# Side-chain swaps in a minibinder against heat shock protein 15

The starting design is a 71-residue, three-helix minibinder against heat shock protein 15 from Cellvibrionales. All structures and outcomes here come from computation, not from experiment.

Target: MDKVRIDKWLWAARFYKTRALAKVAVESGKIKLEGKKIKPSRQIEINDTLLIRMNFDDFIIEIKALAERRVSAARAKLLYEETPESLRQRGVERAKRQLAQSIARPTRRPNKKQRRLIHKFLES

Starting design: SSEKEEQLIPLFDELLALIDEAERNGPTEEGMDKMYDVYKKMLALMNERQQETLTDAVFVVMQRLEPQIPQ

Structure prediction before any mutation:
């Protein structure tokens, strides 16, 4: 095995609990391969660099191993390695967010708003 | 455009029914797969702005549902 679909790998590595969510995450631009937006079917290989946006943090990882089946949490951590630059950059961005929280207005909760957005499409 | 809009109505109905089923009876991996399949059909009928809006909404809904699936 020398290549695997990115949506399958994300699921196997436990970034998402289902392949369906992994696919939608890639479609929404939360995953970049070597800096580029890609499709869920894009195949990846060892030493590829992924940017993975999780909530407010951007993780930059290097792929260390491939998997086609979901593995344990302990084994999943062996499939990739976060770069030192990623660790440093996340620390900086977290500090910036904490400073900005005192002056930013609260973000709206997404639960009912997302559902109402879908309903608006149905009425248009 | 009117032809595509008519095709989208039943797909929106189907997607909402799948979401309602998941919220009422608990999400399953199969249910999430079905949601994705309907979503993909909808994208084929939408322009880029509509695709972005739908994708953002579907991601948030599925992200909220996913933790409820038994491991």
């Amino acid at each position: 095995m020398d290549k695997v679909r990115i949506d399958k790998w994300l699921w196997a590595a436990r970034f998402y609990k289902t392949r369906a969510l992994a696919k939608v995450a890639v479609e929404s631009g939360k995953i970049k391969l070597e800096g580029k937006k890609i499709k869920p079917s894009r195949q990846i290989e060892i030493n590829d660099t992924l940017l993975i946006r999780m909530n407010f943090d951007d993780f930059i990882i290097e792929i260390k191993a491939l998997a086609e089946r979901r593995v344990s949490a302990a084994r999943a951590k062996l499939l990739y390695e976060e770069t030192p630059e990623s660790l440093r950059q996340r620390g900086v961005e977290r500090a910036k967010r904490q400073l900005a929280q005192s002056i930013a207005r609260p973000t709206r909760r997404p639960n009912k708003k997302q559902r109402r957005l879908i309903h608006k499409f149905l009425e248009s | 455009s009117s032809e595509k809009e008519e095709q989208l109505i039943p797909l929106f109905d189907e997607l909402l029914a799948l979401i309602d089923e998941a919220e009422r009876n608990g999400p399953t991996e199969e249910g999430m797969d079905k949601m994705y399949d309907v979503y993909k059909k909808m994208l084929a009928l939408m322009n880029e702005r509509q695709q972005e809006t739908l994708t953002d909404a579907v991601f948030v809904v599925m992200q909220r549902l996913e933790p409820q699936i038994p491991q």

Binder helix 3 lays T55, V58, F59 and M62 along the target helix spanning A20 to S28, while binder E66 and I69 meet the preceding loop. Helix 2 adds Y36, Y39 and K40 alongside. Binder F12 and T53 reach a second target helix around F121.

Each design is compared with the reference, the best design so far. Swapped residues always belong to the binder.

## 1. M62L, Q63R, E66S

M62 rests on target A20, L21 and V24, and Q63 grazes target L21 and N55. E66 lies against target Y16, K17 and L21 and hydrogen-bonds to K17 and T18. For predicted binding, these swaps are highly detrimental. The model cannot place the binder reliably. Serine may be too short for the loop's hydrogen bonds, though its effect is not isolated.

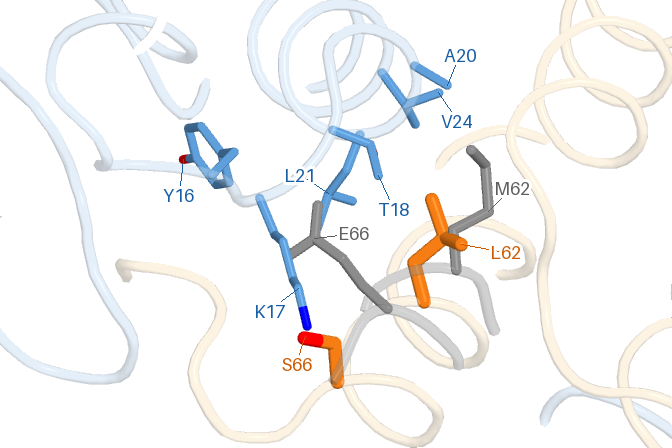
E66S and M62L overlaid on the reference pose near target Y16, K17, T18, A20, L21 and V24, with old side chains gray, new ones orange and target residues blue. The close-ups each come from a single predicted structure, whose polar contacts are dashed; only those that persist from model to model count as bonds in the text.

## 2. S2E, M32F, R64A

S2 has no stable partner, M32 brushes target T18 and A20, and R64 brushes target N111. Applied to the reference, the swaps strongly disfavor predicted binding. F32 settles against target T18, while E2 and A64 hold no contact. These contacts do not explain the loss.

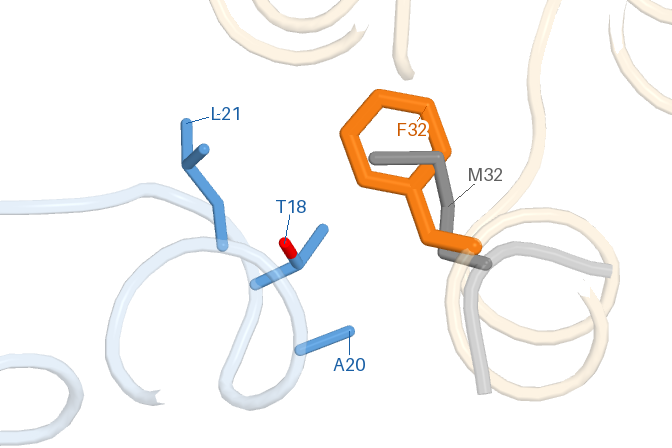
M32F beside target T18, A20 and L21.

## 3. Y36Q, F59V

Y36 leans on target K23 and V24, and F59 covers target L21, V24, A25 and K30. Owing to these swaps, the modelled complex weakens sharply. No dependable pose emerges, plausibly because removing both rings leaves the patch around target V24 poorly covered.

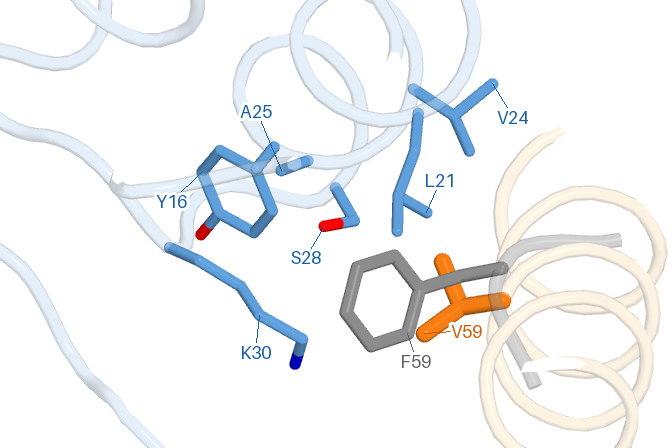
F59V overlaid on the reference pose near target L21, V24, A25 and K30.

## 4. V58F, F59Y, I69L

V58 and F59 share target V24, and the backbone of I69 hydrogen-bonds to target K17. As far as computed binding goes, the combination is very harmful. The binder's placement becomes uncertain. An extra ring and a hydroxyl on neighboring residues may crowd the nonpolar patch.

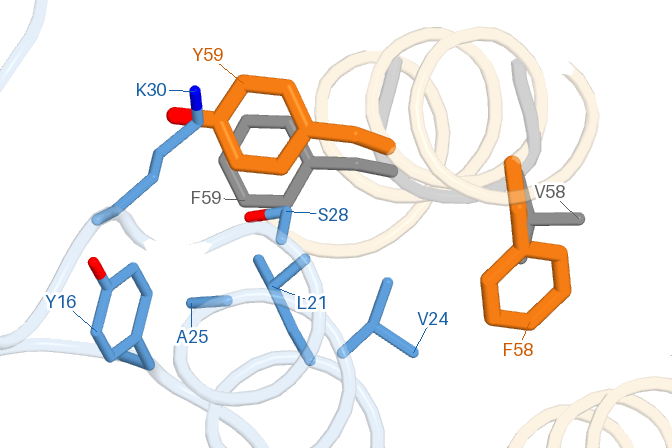
F59Y and V58F overlaid on the reference pose near target L21, V24, A25 and K30.

## 5. D20E, T55E

D20 makes no lasting contact, while T55 sits against target E27 and S28. In the reference, this pair heavily disfavors predicted binding. No reliable arrangement is found. Repulsion between the new E55 and target E27 is a likely contributor.

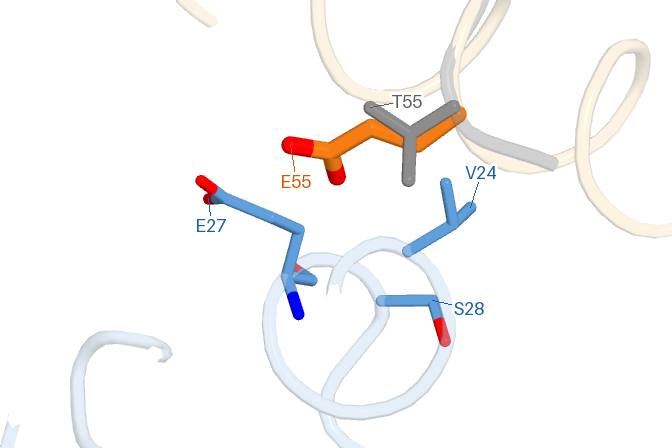
T55E overlaid on the reference pose near target V24, E27 and S28.

## 6. F59M

Only F59 changes, giving up the ring that covers target L21, V24, A25 and K30. With this swap, the predicted complex weakens greatly and has no well-defined pose. Methionine is also hydrophobic, so the site seems to need the shape and rigidity of the ring.

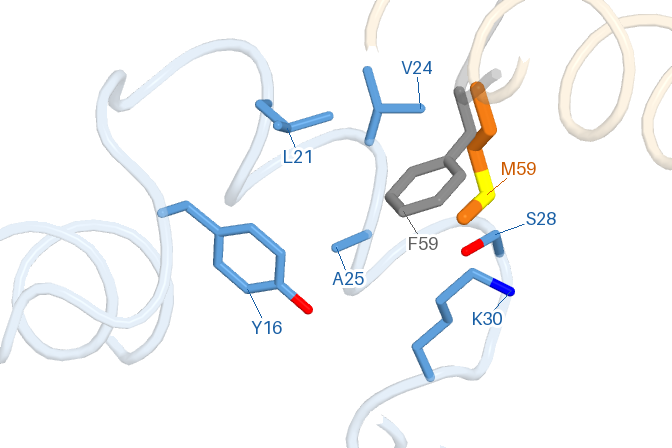
F59M overlaid on the reference pose near target L21, V24, A25 and K30.

## 7. V60W, M62Y

V60 skims target Q114, and M62 fits against target A20, L21 and V24. For modelled binding, the swaps are severely detrimental. The binder finds no trustworthy position, perhaps because one or both aromatic side chains are too bulky.

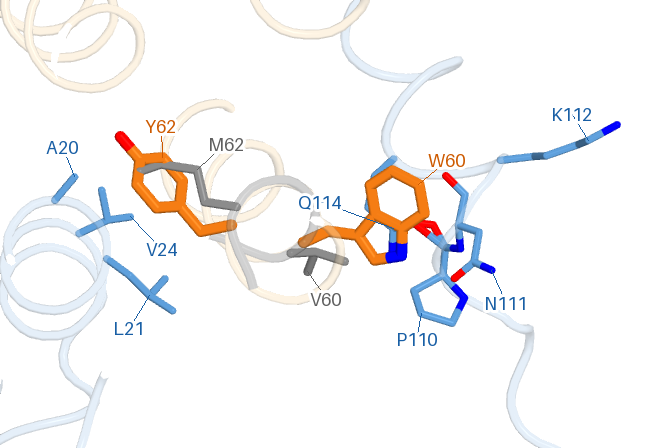
V60W and M62Y overlaid on the reference pose near target A20, L21, V24, N111 and Q114.

## 8. Y36F, F59H

Y36 and F59 both contact target V24 and its neighbors. Introduced into the reference, the swaps strongly disfavor computed binding. The pose is unresolved. Histidine may be too polar for this patch, although the missing hydroxyl at position 36 could also matter.

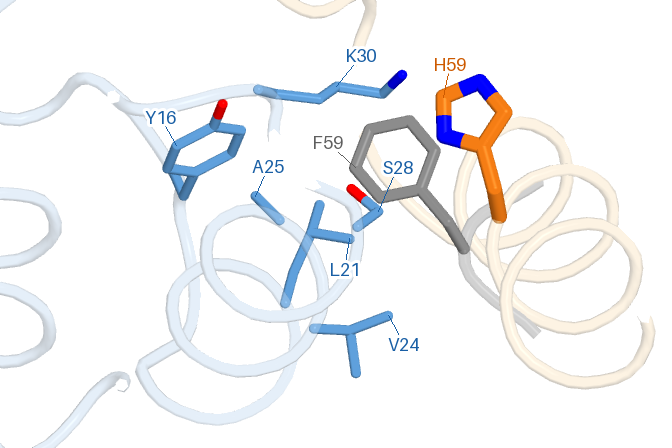
F59H overlaid on the reference pose near target L21, V24, A25 and K30.

## 9. E66N

E66 hydrogen-bonds to the target backbone at K17 and T18, and to the T18 side chain. Owing to this swap alone, the modelled complex becomes far weaker. No pose is convincing. Asparagine is shorter and neutral, so it probably cannot replace a carboxylate reaching into the loop.

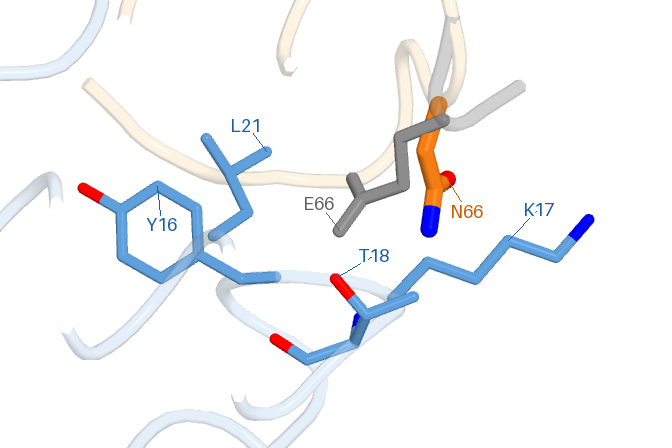
E66N overlaid on the reference pose near target Y16, K17, T18 and L21.

## 10. E5R, L43R

Neither E5 nor L43 consistently touches the target. As far as predicted binding goes, the pair is beneficial, and this design becomes the reference. R43 forms a salt bridge with target E27, binder K40 loses its own, and R5 stays unengaged. Arginine at 43 may be the better-placed partner for that acid.

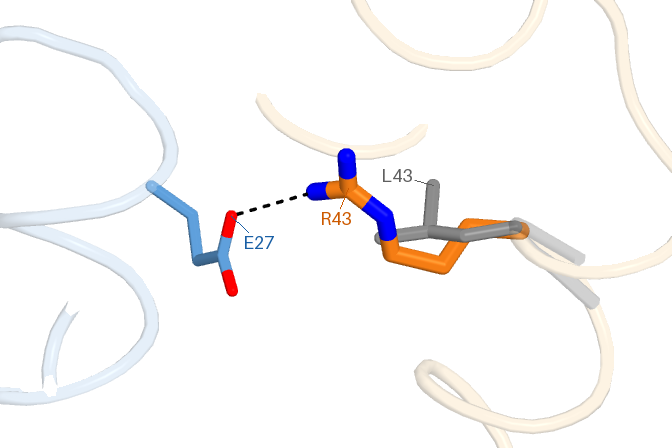
L43R beside target E27.

## 11. V61I

V61 has no firm hold on the target. Applied to the reference, the swap is roughly binding-neutral in the prediction and is not kept. I61 also lacks a regular partner, so its extra carbon probably has little to act on.

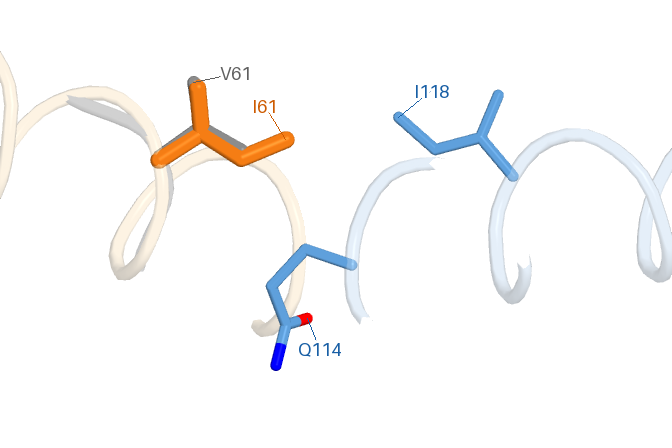
V61I near target Q114 and I118, with the earlier binder overlaid on the new pose.

## 12. L54F

L54 makes no sustained target contact. With phenylalanine there, the computed complex strengthens, and the swap is carried forward. F54 and binder M46 now meet target F121, while the R43 salt bridge and the contact of V58 with target V24 drop out. Nonpolar packing around the target's ring apparently outweighs those losses.

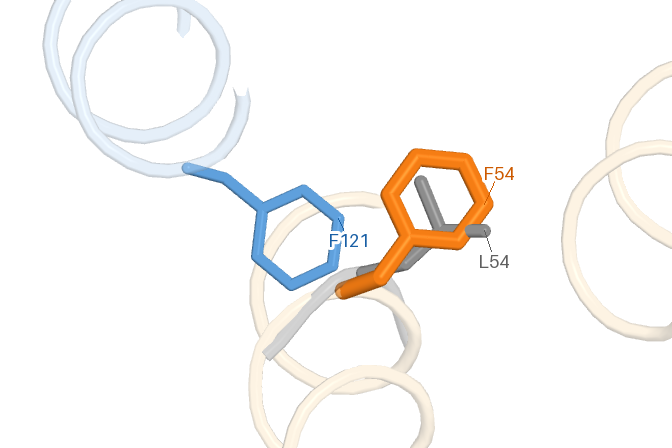
L54F beside target F121, with the earlier binder overlaid on the new pose.

## 13. L16Q, K40Q, D56E

L16 lightly touches target R115 and I118, K40 is now unpaired, and D56 grazes target S28. For predicted binding, the set is beneficial, and all three swaps enter the reference. Q16 lies against target H119 and hydrogen-bonds to it, and E56 forms a salt bridge with target K30. Q40 only brushes target E27, whose bridge to binder R43 returns. Better polar pairing probably explains the gain, but no single swap can take the credit.

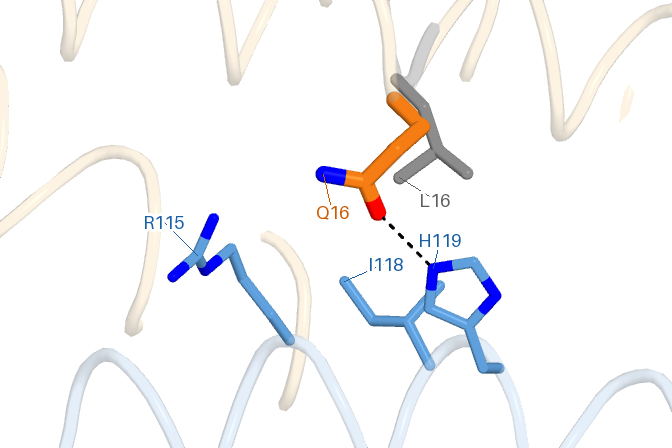
L16Q beside target R115, I118 and H119.

## 14. R43L

R43, the salt-bridge partner of target E27, reverts to leucine. Made in the reference, this swap strongly disfavors modelled binding. L43 has no partner, and binder F54 and I69 lose their links to target F121 and K17, respectively. Since R5 remains, the result suggests that R43 mattered in design 10.

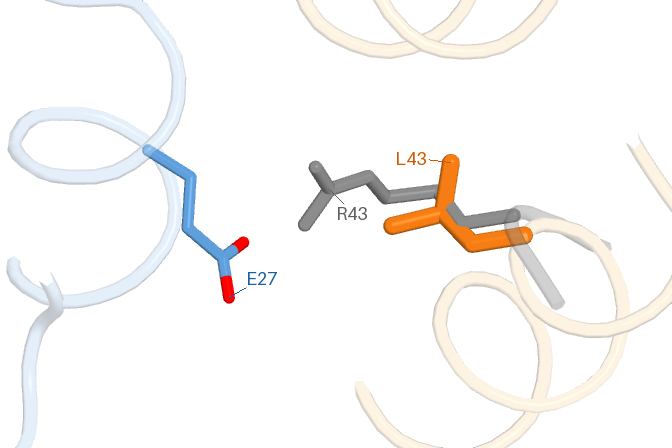
R43L beside target E27.

## 15. E66Y

E66 holds target K17 and T18 through hydrogen bonds. Owing to the swap, the predicted complex weakens greatly. Y66 still touches both residues but bonds to neither, and binder P67 and I69 lose their backbone bonds to target K17. New contacts from binder Q68 to target Y16 and M54, and from binder Q71 to target F15, seem unable to replace that network.

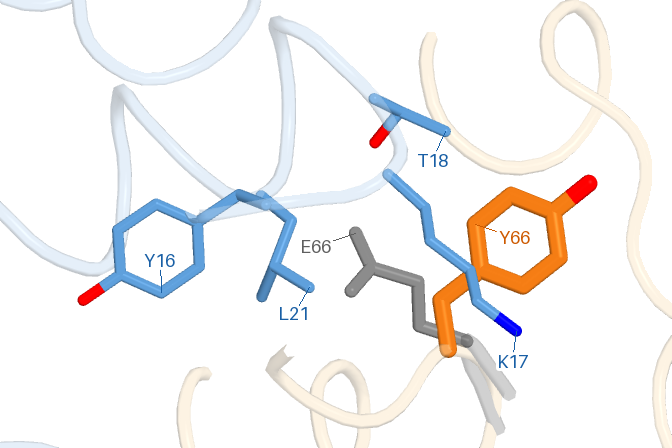
E66Y beside target Y16, K17, T18 and L21.

## 16. L8Q, E23L, R64M

None of these residues steadily engages the target in the reference. In terms of computed binding, the swaps are highly detrimental. The new side chains make no contact either, and binder P67 loses its backbone bond to target K17. The contacts hardly explain so large a drop, and an effect on the binder's fold is only a possibility.

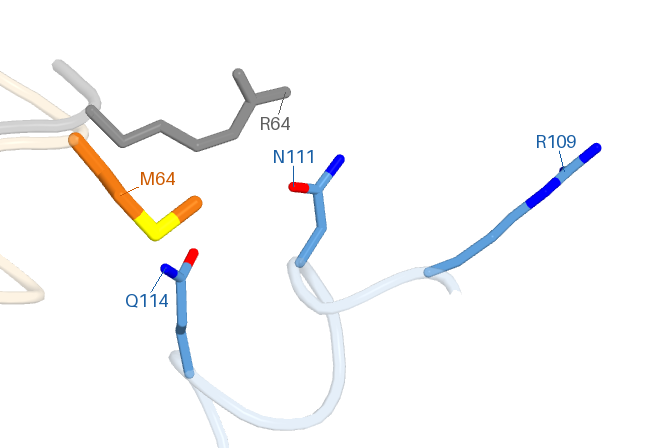
R64M near target R109, N111 and Q114.

## 17. R43M

R43, paired with target E27, gives way to a long, uncharged side chain. Applied to the reference, the swap disfavors predicted binding. The bridge disappears, although binder F59 picks up target Y16. Methionine costs less than leucine, but length alone appears not to replace the charge.

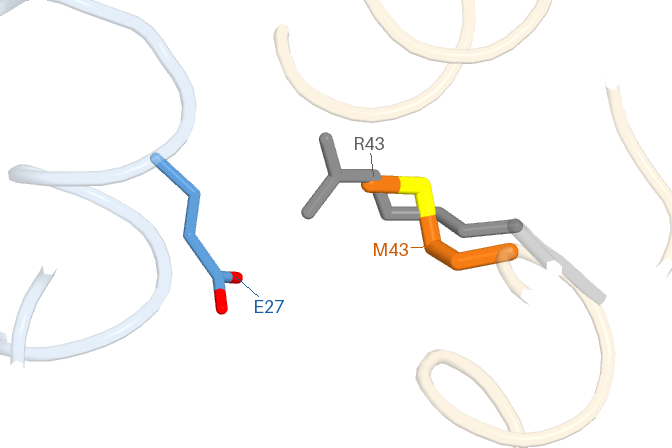
R43M beside target E27.

## 18. R43L, E66D

R43 pairs with target E27, and E66 bonds to target K17 and T18. With both swapped, the modelled complex weakens sharply. L43 is unpaired, D66 touches target K17 and L21 without hydrogen bonds, and binder I69 loses its backbone bond. Aspartate looks too short, but R43L alone could account for the outcome.

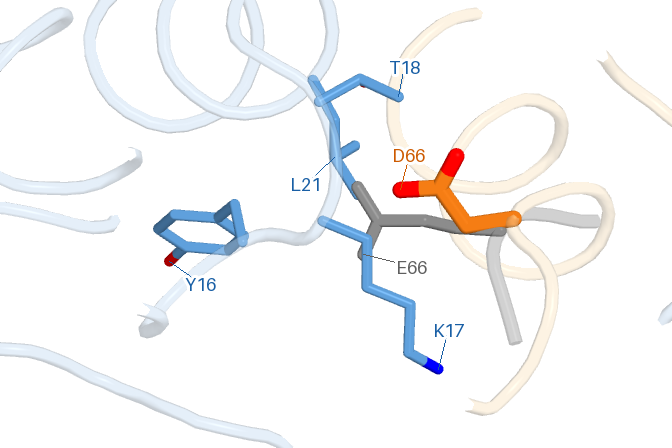
E66D beside target Y16, K17, T18 and L21.

## 19. R5T, F54L, Q71E

R5 skims target L122, F54 rests on target F121, and Q71 grazes target K17. As far as predicted binding goes, the set is detrimental. E71 gains a salt bridge with target K17 and binder V58 regains target V24, but T5 and L54 are unengaged and binder P67 loses its backbone bond. Given design 12, losing the F54 ring is a likely cause.

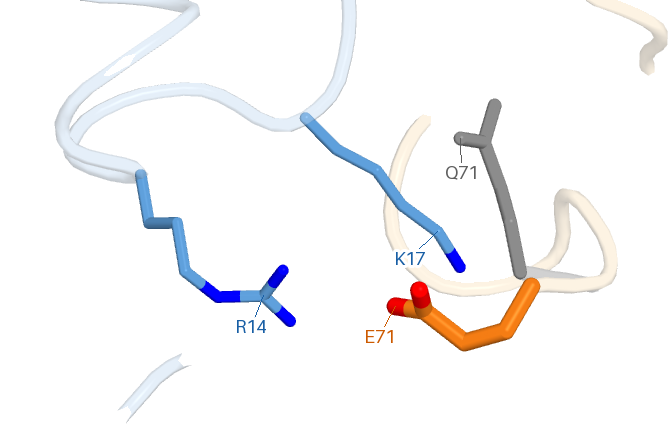
Q71E beside target R14 and K17.

## The final design

Design 13 is the best overall, with far better predicted binding than the start and a confidently modelled interface. It carries E5R, L16Q, K40Q, L43R, L54F and D56E.

Final sequence: SSEKREQLIPLFDELQALIDEAERNGPTEEGMDKMYDVYQKMRALMNERQQETFTEAVFVVMQRLEPQIPQ

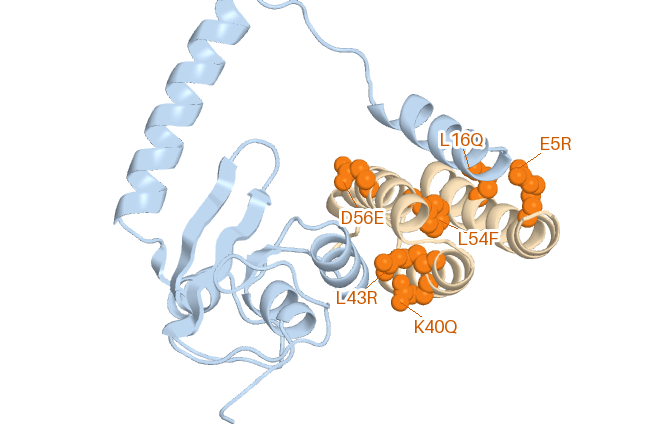
The whole final complex, with the target pale blue, the binder pale orange and side chains that differ from the start as orange spheres.

## What this target wants

The predictions favor a snug nonpolar cover over target L21, V24 and A25, centered on phenylalanine at binder position 59. They also favor glutamate at 66, long enough to hydrogen-bond to the target loop at K17 and T18, arginine at 43 facing target E27, and phenylalanine at 54 against target F121. Single swaps support each of these choices.

Support is less direct for binder Y36, T55 and M62 around the central patch, Q16 against target H119, and E56 against target K30, because these positions change only in combination.

The predictions argue against replacing F59, shortening or enlarging E66, and removing the charge at 43. More tentatively, they disfavor an acid at 55 and bulky rings at 58, 60 or 62. Even positions with no target contact should not be assumed free to change.